# Reshaping a minibinder against MepB, step by step

One phenylalanine on a strand of the bacterial protein MepB lay within reach of both helices of an 87-residue minibinder. Around it, the target offered a patch of hydrophobic side chains bordered by polar and charged ones. Every structure and binding outcome described here was computed, and none was measured.

Target sequence: MKSQEILKNIFTNINIVKVENQNVDYEGMIFEDNKTVRYHSRLAKKTPKKGGYFVAFYERENNKNKPFNELISMDFLIILVDDESKKGIFIIPKTECIKRGIISSSTSKGKMAMRFYSNWCKNLNSTALKTQKWQSLYFKNL

Starting binder: KLTSEDLLAFARRDDALFARNRKAFAAARKKYKKKKKKKKKKHGHGHGDDFDDYDDDYDDDFGPKPYSPEYKAFQKEFRKFLDEVIQ

Backbone model:
């Protein structure tokens, strides 16, 4: 997986807990370090018709797709971008995911897919710019 | 490289901040629900899961107000950590 090669250069240790088959197009994966910090990662996909990069992060339950739930054993959501010569990483704490409605809770429906905007994304509409602004807090060029 | 010790400390702070700010998250979600009145429209599409099924504008409804000073401090320190460790 391309994600493993990128993550090995960033993290000291990687213990892969699960490869998520329902998100194979996004290299969906759960991994942890030696101190039991748990990560869910995705490799974002470039789409030609819209700016930014697209990610699906739903779970499959009883033959239905469901968003992540706040009880998910996850400390950080990791989104990787590998677009030709441009690479980047978003490292997003669980609380931000809950705030933004990415993860479902008793007060939130959750999302099963979302766009991520690296700092090199240009010509974004006003909605995408607002999203890029909060995402930029968690983004690093690689 | 990222080390597990610093990330564990941030993960624990993040959990504690969520517990202390639970009412603010609930209030922001209630405001978002009020603005989303429309029933989901039916769509006849051949793409299994819809790649364009996202709501970019929920940030304005869900949490336009800044979090507590504690959360802002967490964000600032986490940003500084990322800047120092990832070049």
């Amino acid at each position: 997986m391309k994600s493993q090669e990128i993550l090995k250069n960033i993290f000291t240790n990687i213990n892969i807990v699960k490869v998520e088959n329902q998100n194979v197009d996004y290299e969906g994966m759960i991994f942890e370090d030696n101190k039991t910090v748990r990560y869910h990662s995705r490799l974002a996909k470039k789409t030609p018709k819209k700016g930014g990069y697209f990610v699906a992060f739903y779970e499959r339950e009883n033959n239905k797709n469901k968003p992540f739930n706040e009880l998910i054993s996850m400390d950080f959501l990791i989104i990787l971008v590998d677009d030709e010569s441009k690479k980047g990483i978003f490292i997003i704490p669980k609380t931000e995911c809950i705030k933004r409605g990415i993860i479902s809770s008793s007060t939130s429906k959750g999302k099963m897919a979302m766009r991520f905007y690296s700092n090199w994304c240009k010509n974004l509409n006003s909605t995408a710019l607002k999203t890029q602004k909060w995402q930029s807090l968690y983004f690093k060029n690689l | 490289k990222l080390t597990s010790e610093d990330l564990l400390a941030f993960a624990r702070r993040d959990d504690a901040l969520f517990a202390r700010n639970r009412k603010a998250f609930a209030a922001a979600r209630k405001k978002y629900k009020k603005k989303k009145k429309k029933k989901k429209k039916k769509h006849g599409h051949g793409h299994g899961d819809d790649f364009d099924d996202y709501d970019d504008d929920y940030d304005d409804d869900f949490g336009p107000k800044p979090y507590s000073p504690e959360y802002k401090a967490f964000q600032k320190e986490f940003r500084k950590f990322l800047d120092e460790v990832i070049q």

That phenylalanine was the target's Phe76. The binder's first helix reached it through Leu7 and Ala11, then ran on toward the target's Thr95, Lys99 and Thr107. After a long, highly charged loop, the second helix brought Phe78 against the target's Phe76, Ile91, Pro93 and Tyr138. Each step mutated the binder and was compared with the best design so far.

## Step 1: Asp55Gly

Asp55Gly, in the long loop, left predicted affinity essentially unchanged. The backbone of Asp55 had hydrogen-bonded to the target's Lys111, whereas glycine made no lasting contact. That bond apparently contributed little, and the starting design was retained.

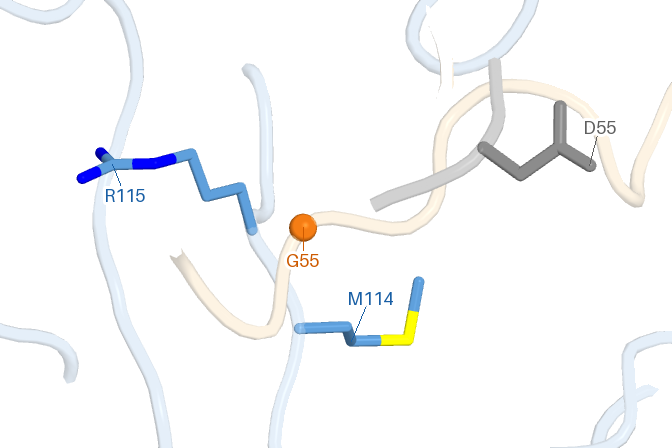
Asp55Gly near the target's Met114 and Arg115, with the old binder overlaid on the new pose (old side chain gray, new orange, target residues blue). The close-ups each come from a single predicted structure, whose polar contacts are dashed; the text goes by what most predictions agree on, which may be fewer bonds.

## Step 2: Lys1Asn, Phe51Leu, Phe74Leu and Leu82Trp

Predicted binding was far weaker with Lys1Asn, Phe51Leu, Phe74Leu and Leu82Trp, which were discarded. Terminal Lys1 had lain along target residues 8 to 12, and Phe51 in the loop had met the target's Phe54. In the second helix, Phe74 had rested on the target's Pro93, and Leu82 on its Tyr138 and Lys140. Losing aromatic rings or adding a bulky one could have spoiled the fit, but the variant could not be placed reliably enough to tell.

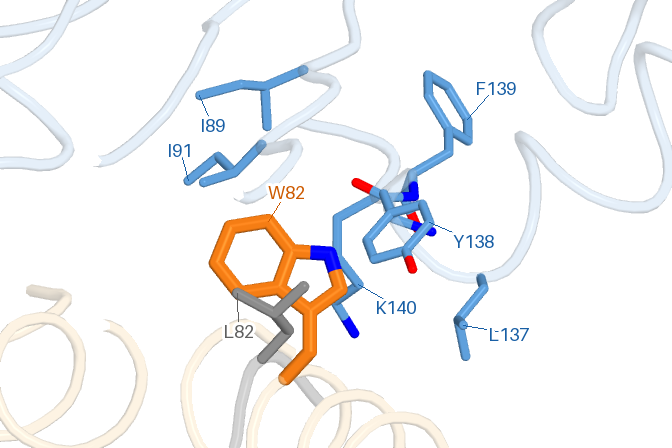
Leu82Trp beside the target's Ile91, Tyr138 and Lys140.

## Step 3: Glu5Lys

Glu5Lys was predicted to be harmless, though no improvement, and was not kept. Neither side chain at this first-helix position held on to the target, which probably explains why reversing the charge mattered so little. Elsewhere, the binder's Asp61 gained a salt bridge with the target's Lys130.

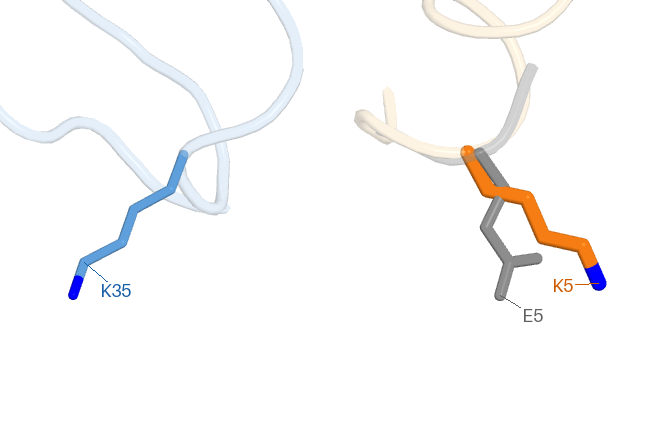
Glu5Lys near the target's Lys35.

## Step 4: Arg29Ser, Asp56Gln, Phe74Lys and Asp83Asn

Together, Arg29Ser, Asp56Gln, Phe74Lys and Asp83Asn had a strongly negative predicted effect and were dropped. Arg29 in the first helix had leaned on the target's Thr107, while Asp56 in the loop only grazed the surface. In the second helix, a charge replaced the ring that had covered the target's Pro93, and neutralizing Asp83 removed the salt-bridge partner of the target's Lys140. Either could be costly, but no dependable arrangement emerged.

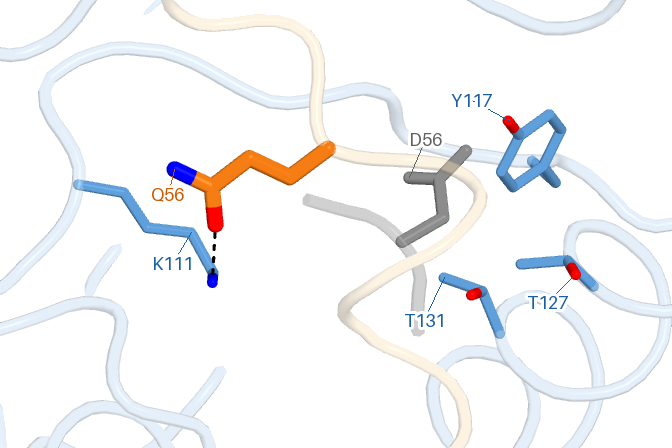
Asp56Gln near the target's Thr127 and Thr131.

## Step 5: Thr3Ile, Phe18Met, Gly63Val and Ile86Met

Predicted affinity held level with Thr3Ile, Phe18Met, Gly63Val and Ile86Met, so none was adopted. Loop positions 3 and 63 lost only glancing contacts. Met18 in the first helix kept the target's Ile98 and added Lys94, while Met86 in the tail touched the target's Ile10 and Lys140 but lost a backbone hydrogen bond. The binder shifted and its N-terminus loosened, so gains and losses may have cancelled.

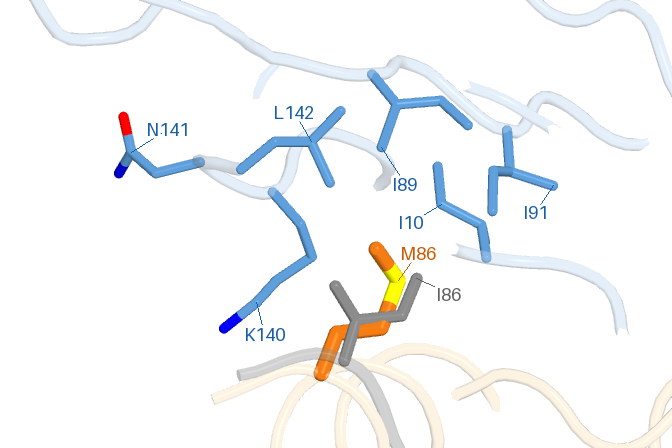
Ile86Met near the target's Ile10 and Lys140.

## Step 6: Ala26Glu

Predicted affinity rose with Ala26Glu, making this the best design so far. Alanine, in the first helix, had scarcely reached the target's Thr107. Glutamate lay against it and hydrogen-bonded to the target's Ser106, plausibly because a longer side chain with a carboxylate suits this hydroxyl-rich loop. The binder's Arg22 also gained a salt bridge with the target's Glu70, although some contacts with its Thr95 and Phe54 disappeared.

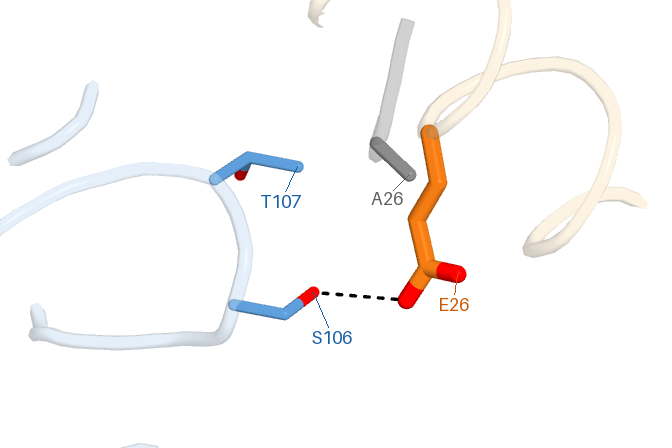
Ala26Glu beside the target's Ser106 and Thr107.

## Step 7: Leu8Val, Arg79Trp, Ile86Met and Gln87Lys

The combination of Leu8Val, Arg79Trp, Ile86Met and Gln87Lys was predicted to be very harmful and was rejected. Leu8 in the first helix had covered the target's Thr36 and Val37, and the two tail residues had sat by its Lys140 and Asn141. Arg79 in the second helix had hydrogen-bonded to the backbone of the target's Ser136, Leu137 and Phe139, a network tryptophan cannot reproduce. That loss is a reasonable suspect, though it was not isolated and the variant's position was uncertain.

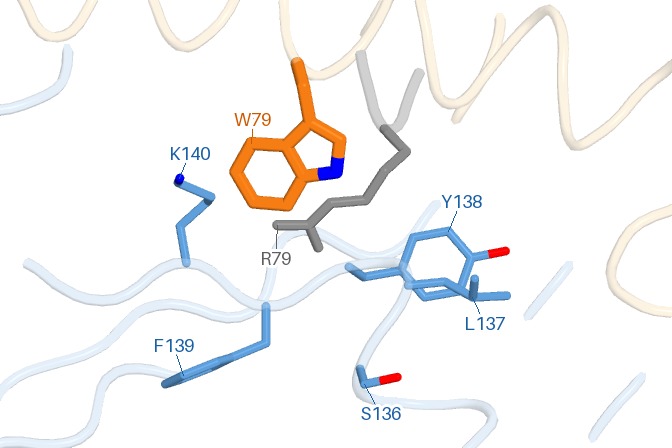
Arg79Trp beside target residues Ser136 to Lys140, with the variant overlaid on the earlier design's pose.

## Step 8: Phe18Trp

Phe18Trp made no real difference to predicted binding, and phenylalanine stayed. Both rings, projecting from the first helix, lay against the target's Thr95, Ile98 and Lys99. The surface seemed to have room for a larger side chain without rewarding it.

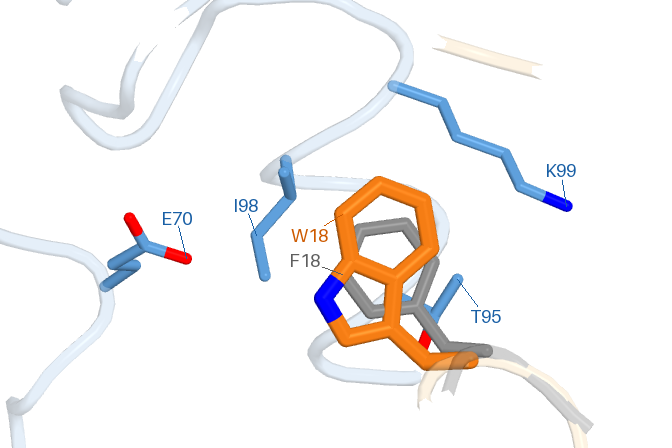
Phe18Trp against the target's Thr95, Ile98 and Lys99.

## Step 9: Leu2Ser, Glu26Leu, Tyr67Leu and Gln87Phe

The predicted effect of Leu2Ser, Glu26Leu, Tyr67Leu and Gln87Phe was neutral, and the set was not carried forward. Ser2 gave up the N-terminal contacts with target residues 10 to 12, Leu26 lost the bond to the target's Ser106, and Leu67 in the loop lost those to its Glu96 and Arg100. As the binder shifted, however, Phe87 at the C-terminus settled among the target's Ile10, Ile89, Ile91, Lys140 and Leu142. This largely hydrophobic contact may have offset the losses.

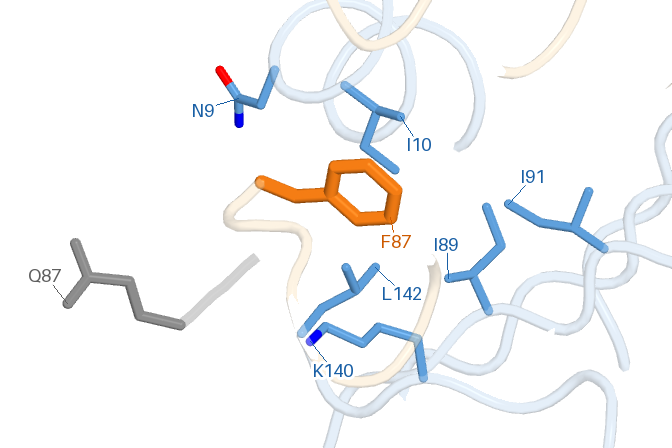
Gln87Phe among the target's Ile10, Ile89, Ile91 and Leu142, with the old binder overlaid on the new pose.

## Step 10: Leu7Met

With Leu7Met, predicted affinity stayed about where it was, and the best design so far stood. Methionine in the first helix kept the target's Tyr39 and Phe76 but traded Phe11 for Val37. Exchanging one hydrophobic neighbour for another was apparently an even swap.

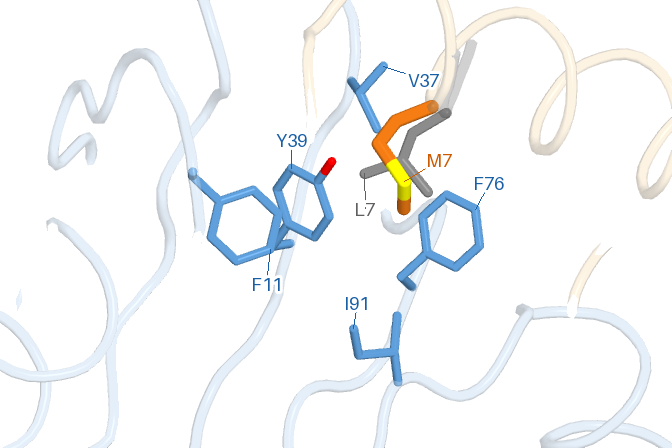
Leu7Met among the target's Phe11, Val37, Tyr39 and Phe76.

## Step 11: Arg29Gln

Arg29Gln was predicted to be neither helpful nor harmful and was left behind. Glutamine rested on the target's Thr107 as arginine had, suggesting that this first-helix contact did not need a positive charge.

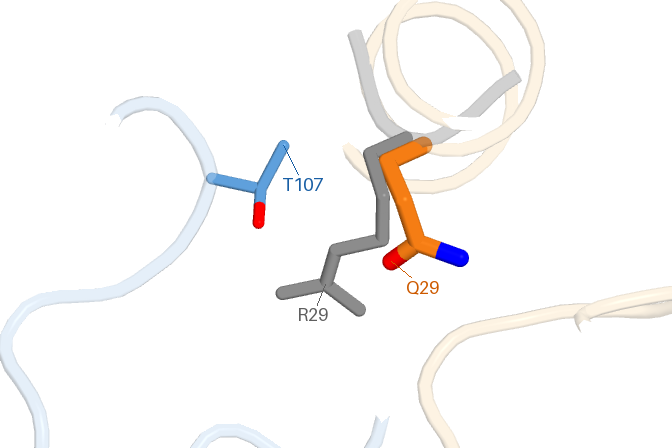
Arg29Gln beside the target's Thr107.

## Step 12: Leu2Ile, Phe10Ser, Tyr71Val and Arg79Met

Predicted affinity fell sharply under Leu2Ile, Phe10Ser, Tyr71Val and Arg79Met, and the variant was abandoned without a trustworthy model of its complex. Leu2 had lain along target residues 10 to 12. Phe10 and Tyr71, one in each helix, had only brushed the target, though their rings might have supported the binder's own fold. As in step 7, Arg79 gave way to a residue unable to match its hydrogen bonds to the target backbone, again in company with other changes.

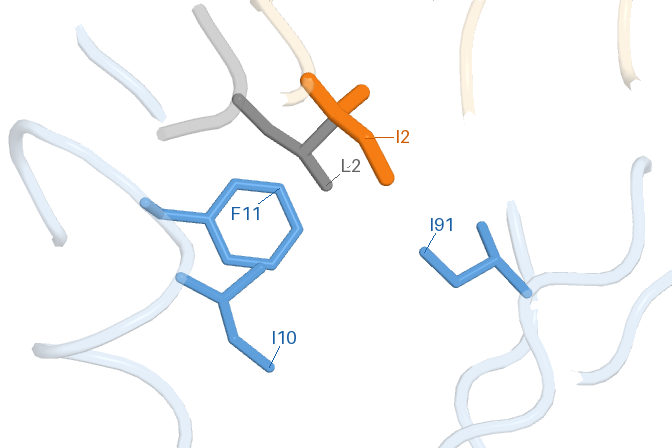
Leu2Ile near the target's Ile10, Phe11 and Ile91.

## Step 13: Ser4His, Ala11Leu, Asp14Tyr and Asp57Tyr

Ser4His, Ala11Leu, Asp14Tyr and Asp57Tyr made predicted binding much weaker and were set aside. In the first helix, His4 gained hydrogen bonds to the target's Asn13 and Tyr39, and Leu11 stayed on its Asp75 and Phe76. Tyr14 exchanged bonds with the target's Thr95 for one with Glu96, while position 57 in the loop remained free. Enlarging several residues on one helix face may have forced the shift seen in the model. New contacts did not guarantee a better prediction.

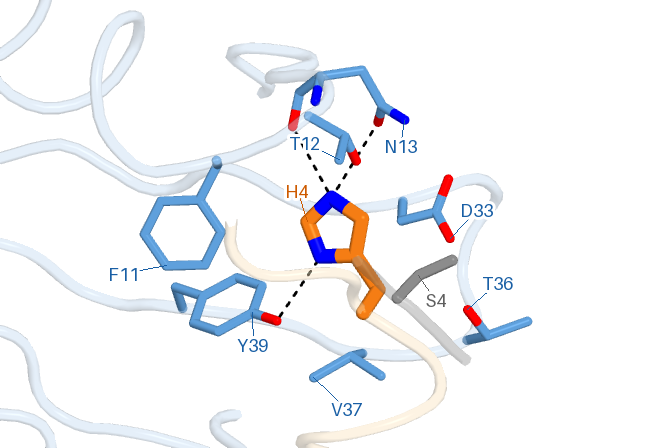
Ser4His near the target's Asn13, Asp33 and Tyr39.

## Step 14: Lys1Gly, Ser4Ala, Leu7Met and Asn21Glu

Lys1Gly, Ser4Ala, Leu7Met and Asn21Glu made predicted binding stronger, and all were carried forward as the best design so far. Gly1 shed most of lysine's contacts. In the first helix, Ala4 preserved the backbone hydrogen bond to the target's Asp33, Met7 repeated its step 10 contacts, and Glu21 just reached the target's Lys99. The binder's Asp14 and Tyr71 also regained contacts with the target's Thr95.

Alanine favors helices and glutamate complements a nearby lysine, but the contacts did not clearly explain the gain. Leu7Met had been neutral alone, so the other mutations or the combination were presumably responsible.

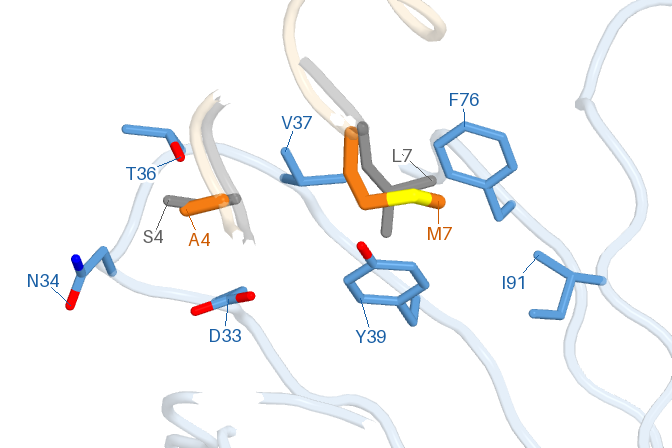
Ser4Ala and Leu7Met near the target's Asp33, Val37, Tyr39 and Phe76.

## Step 15: Pro64Glu

Pro64Glu had a negligible predicted effect and was not retained. Proline in the long loop had made no stable contact, and glutamate merely skimmed the target's Arg100 and Lys133. Opposite charges meeting so loosely probably gain little.

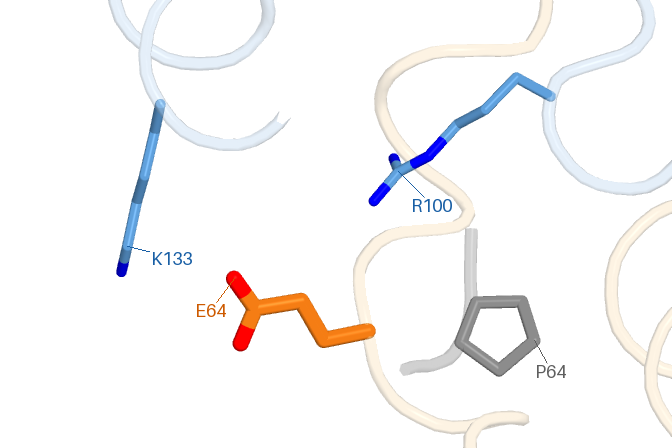
Pro64Glu near the target's Arg100 and Lys133, with the old binder overlaid on the new pose.

## Step 16: Ala11Ser, Phe18Met, Phe25Trp and Lys33Gly

Predicted binding was about as strong after Ala11Ser, Phe18Met, Phe25Trp and Lys33Gly, all in the first helix, so the design stayed as it was. Ser11 added a hydrogen bond to the target's Asp75. The binder shifted, with Met18 moving toward the target's Lys94 and Trp25 covering its Thr95, Ile98 and Lys99. Positions 25, 29 and 33 all let go of the target's Thr107, perhaps balancing those gains.

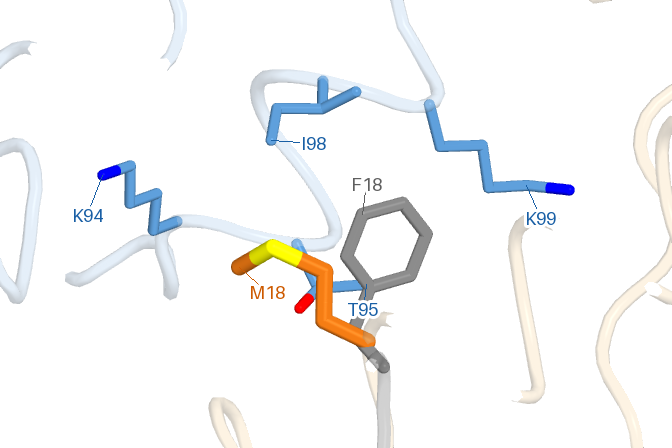
Phe18Met beside the target's Lys94, Thr95, Ile98 and Lys99.

## Step 17: Asp57Tyr, Tyr67Met, Phe78Ile and Leu82Tyr

A steep fall in predicted affinity followed Asp57Tyr, Tyr67Met, Phe78Ile and Leu82Tyr, and they were discarded. In the loop, position 57 stayed out of contact and Met67 lost tyrosine's bonds to the target's Glu96 and Arg100. In the second helix, Ile78 left the target's Phe76, Ile91 and Pro93, touching only Leu137 and Tyr138, while Tyr82 hydrogen-bonded to the target backbone at Ile91. The binder moved, plausibly because its central hydrophobic fit had been disturbed.

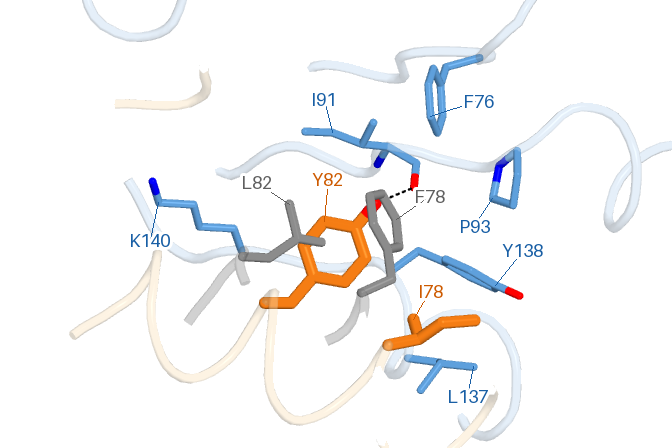
Leu82Tyr and Phe78Ile near the target's Phe76, Ile91, Pro93 and Tyr138.

## Step 18: Glu21Tyr, Asp59Gly, Tyr71Arg and Phe78Met

Glu21Tyr, Asp59Gly, Tyr71Arg and Phe78Met were predicted to be severely harmful and went no further. Tyr21 in the first helix and Gly59 in the loop held no contacts. In the second helix, Arg71 hardly reached the target's Thr95, where tyrosine had rested, and Met78 kept the target's Phe76, Ile91 and Pro93 but lost Tyr138. With step 17, this suggested that spanning the patch takes an aromatic ring, although position 78 was never changed alone.

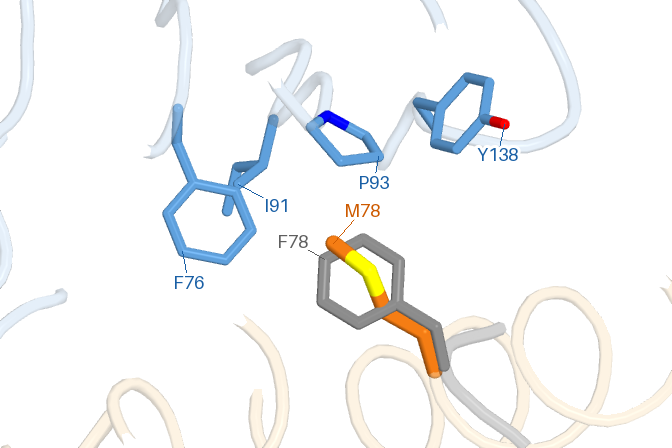
Phe78Met among the target's Phe76, Ile91, Pro93 and Tyr138.

## Step 19: Leu2Val, Leu8Tyr, Asp56Tyr and Gln75Asn

Leu2Val, Leu8Tyr, Asp56Tyr and Gln75Asn left predicted affinity steady and were not adopted. Val2 preserved the backbone pairing with the target's Ile10 and Thr12. Tyr8 in the first helix kept the target's Val37, and Tyr56 in the loop only grazed its Arg115. The shorter Asn75 in the second helix lost the target's Glu96 but still bonded to Tyr138. Enough of the original interactions evidently survived.

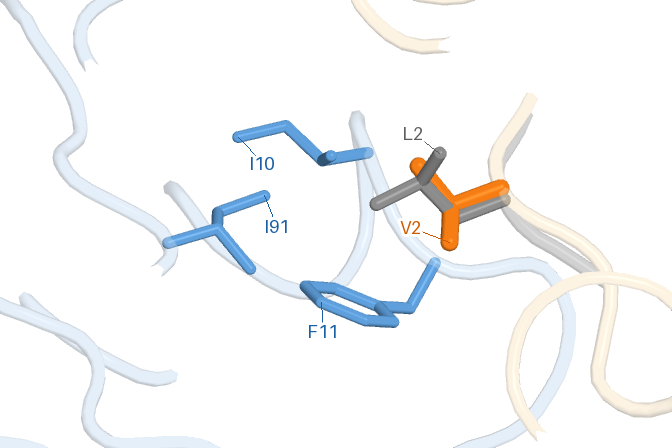
Leu2Val near the target's Ile10, Phe11 and Ile91.

## The resulting design

The best design overall came from step 14 and carried Lys1Gly, Ser4Ala, Leu7Met, Asn21Glu and Ala26Glu. Its predicted binding was far stronger than at the start, and its interface was modelled with confidence.

Final binder: GLTAEDMLAFARRDDALFARERKAFEAARKKYKKKKKKKKKKHGHGHGDDFDDYDDDYDDDFGPKPYSPEYKAFQKEFRKFLDEVIQ

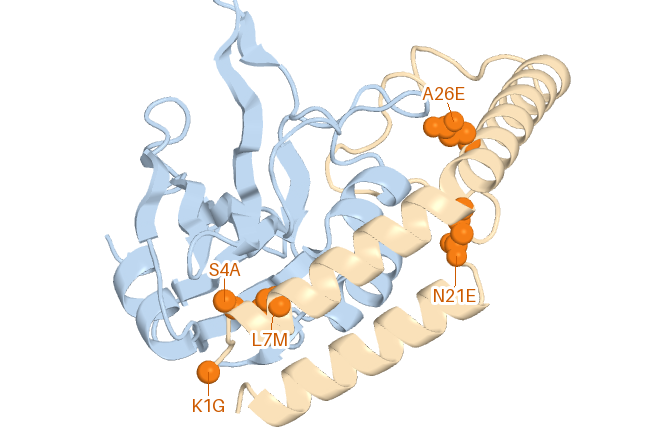
The final complex, with the target pale blue, the binder pale orange and side chains that differ from the start as orange spheres.

## What MepB wants from a binder

The predictions favor keeping the core of the second helix. Phe78 spanned the target's Phe76, Ile91, Pro93 and Tyr138, flanked by Phe74 and Leu82, with Tyr71 on the target's Thr95. Arg79 bonded to the target backbone, and Asp83 paired with the target's Lys140. Every variant altering one of these binder positions was predicted to bind far more weakly, though each carried several mutations, so their individual importance is inferred.

Along the first helix, the predictions favor small residues at 4 and 11, leucine or methionine at 7, and aspartate at 14 facing the target's Thr95. Position 18 accepted phenylalanine, tryptophan or methionine. Glutamate at 26, reaching the target's Ser106, was the only mutation predicted to help on its own, though its loss was tolerated alongside other changes.

The predictions argue against removing the second helix's aromatic rings, replacing Arg79 with a hydrophobic residue, or enlarging positions 4, 11 and 14 together. They also offer little reward for single changes in the long loop, where contacts came and went with little computed effect.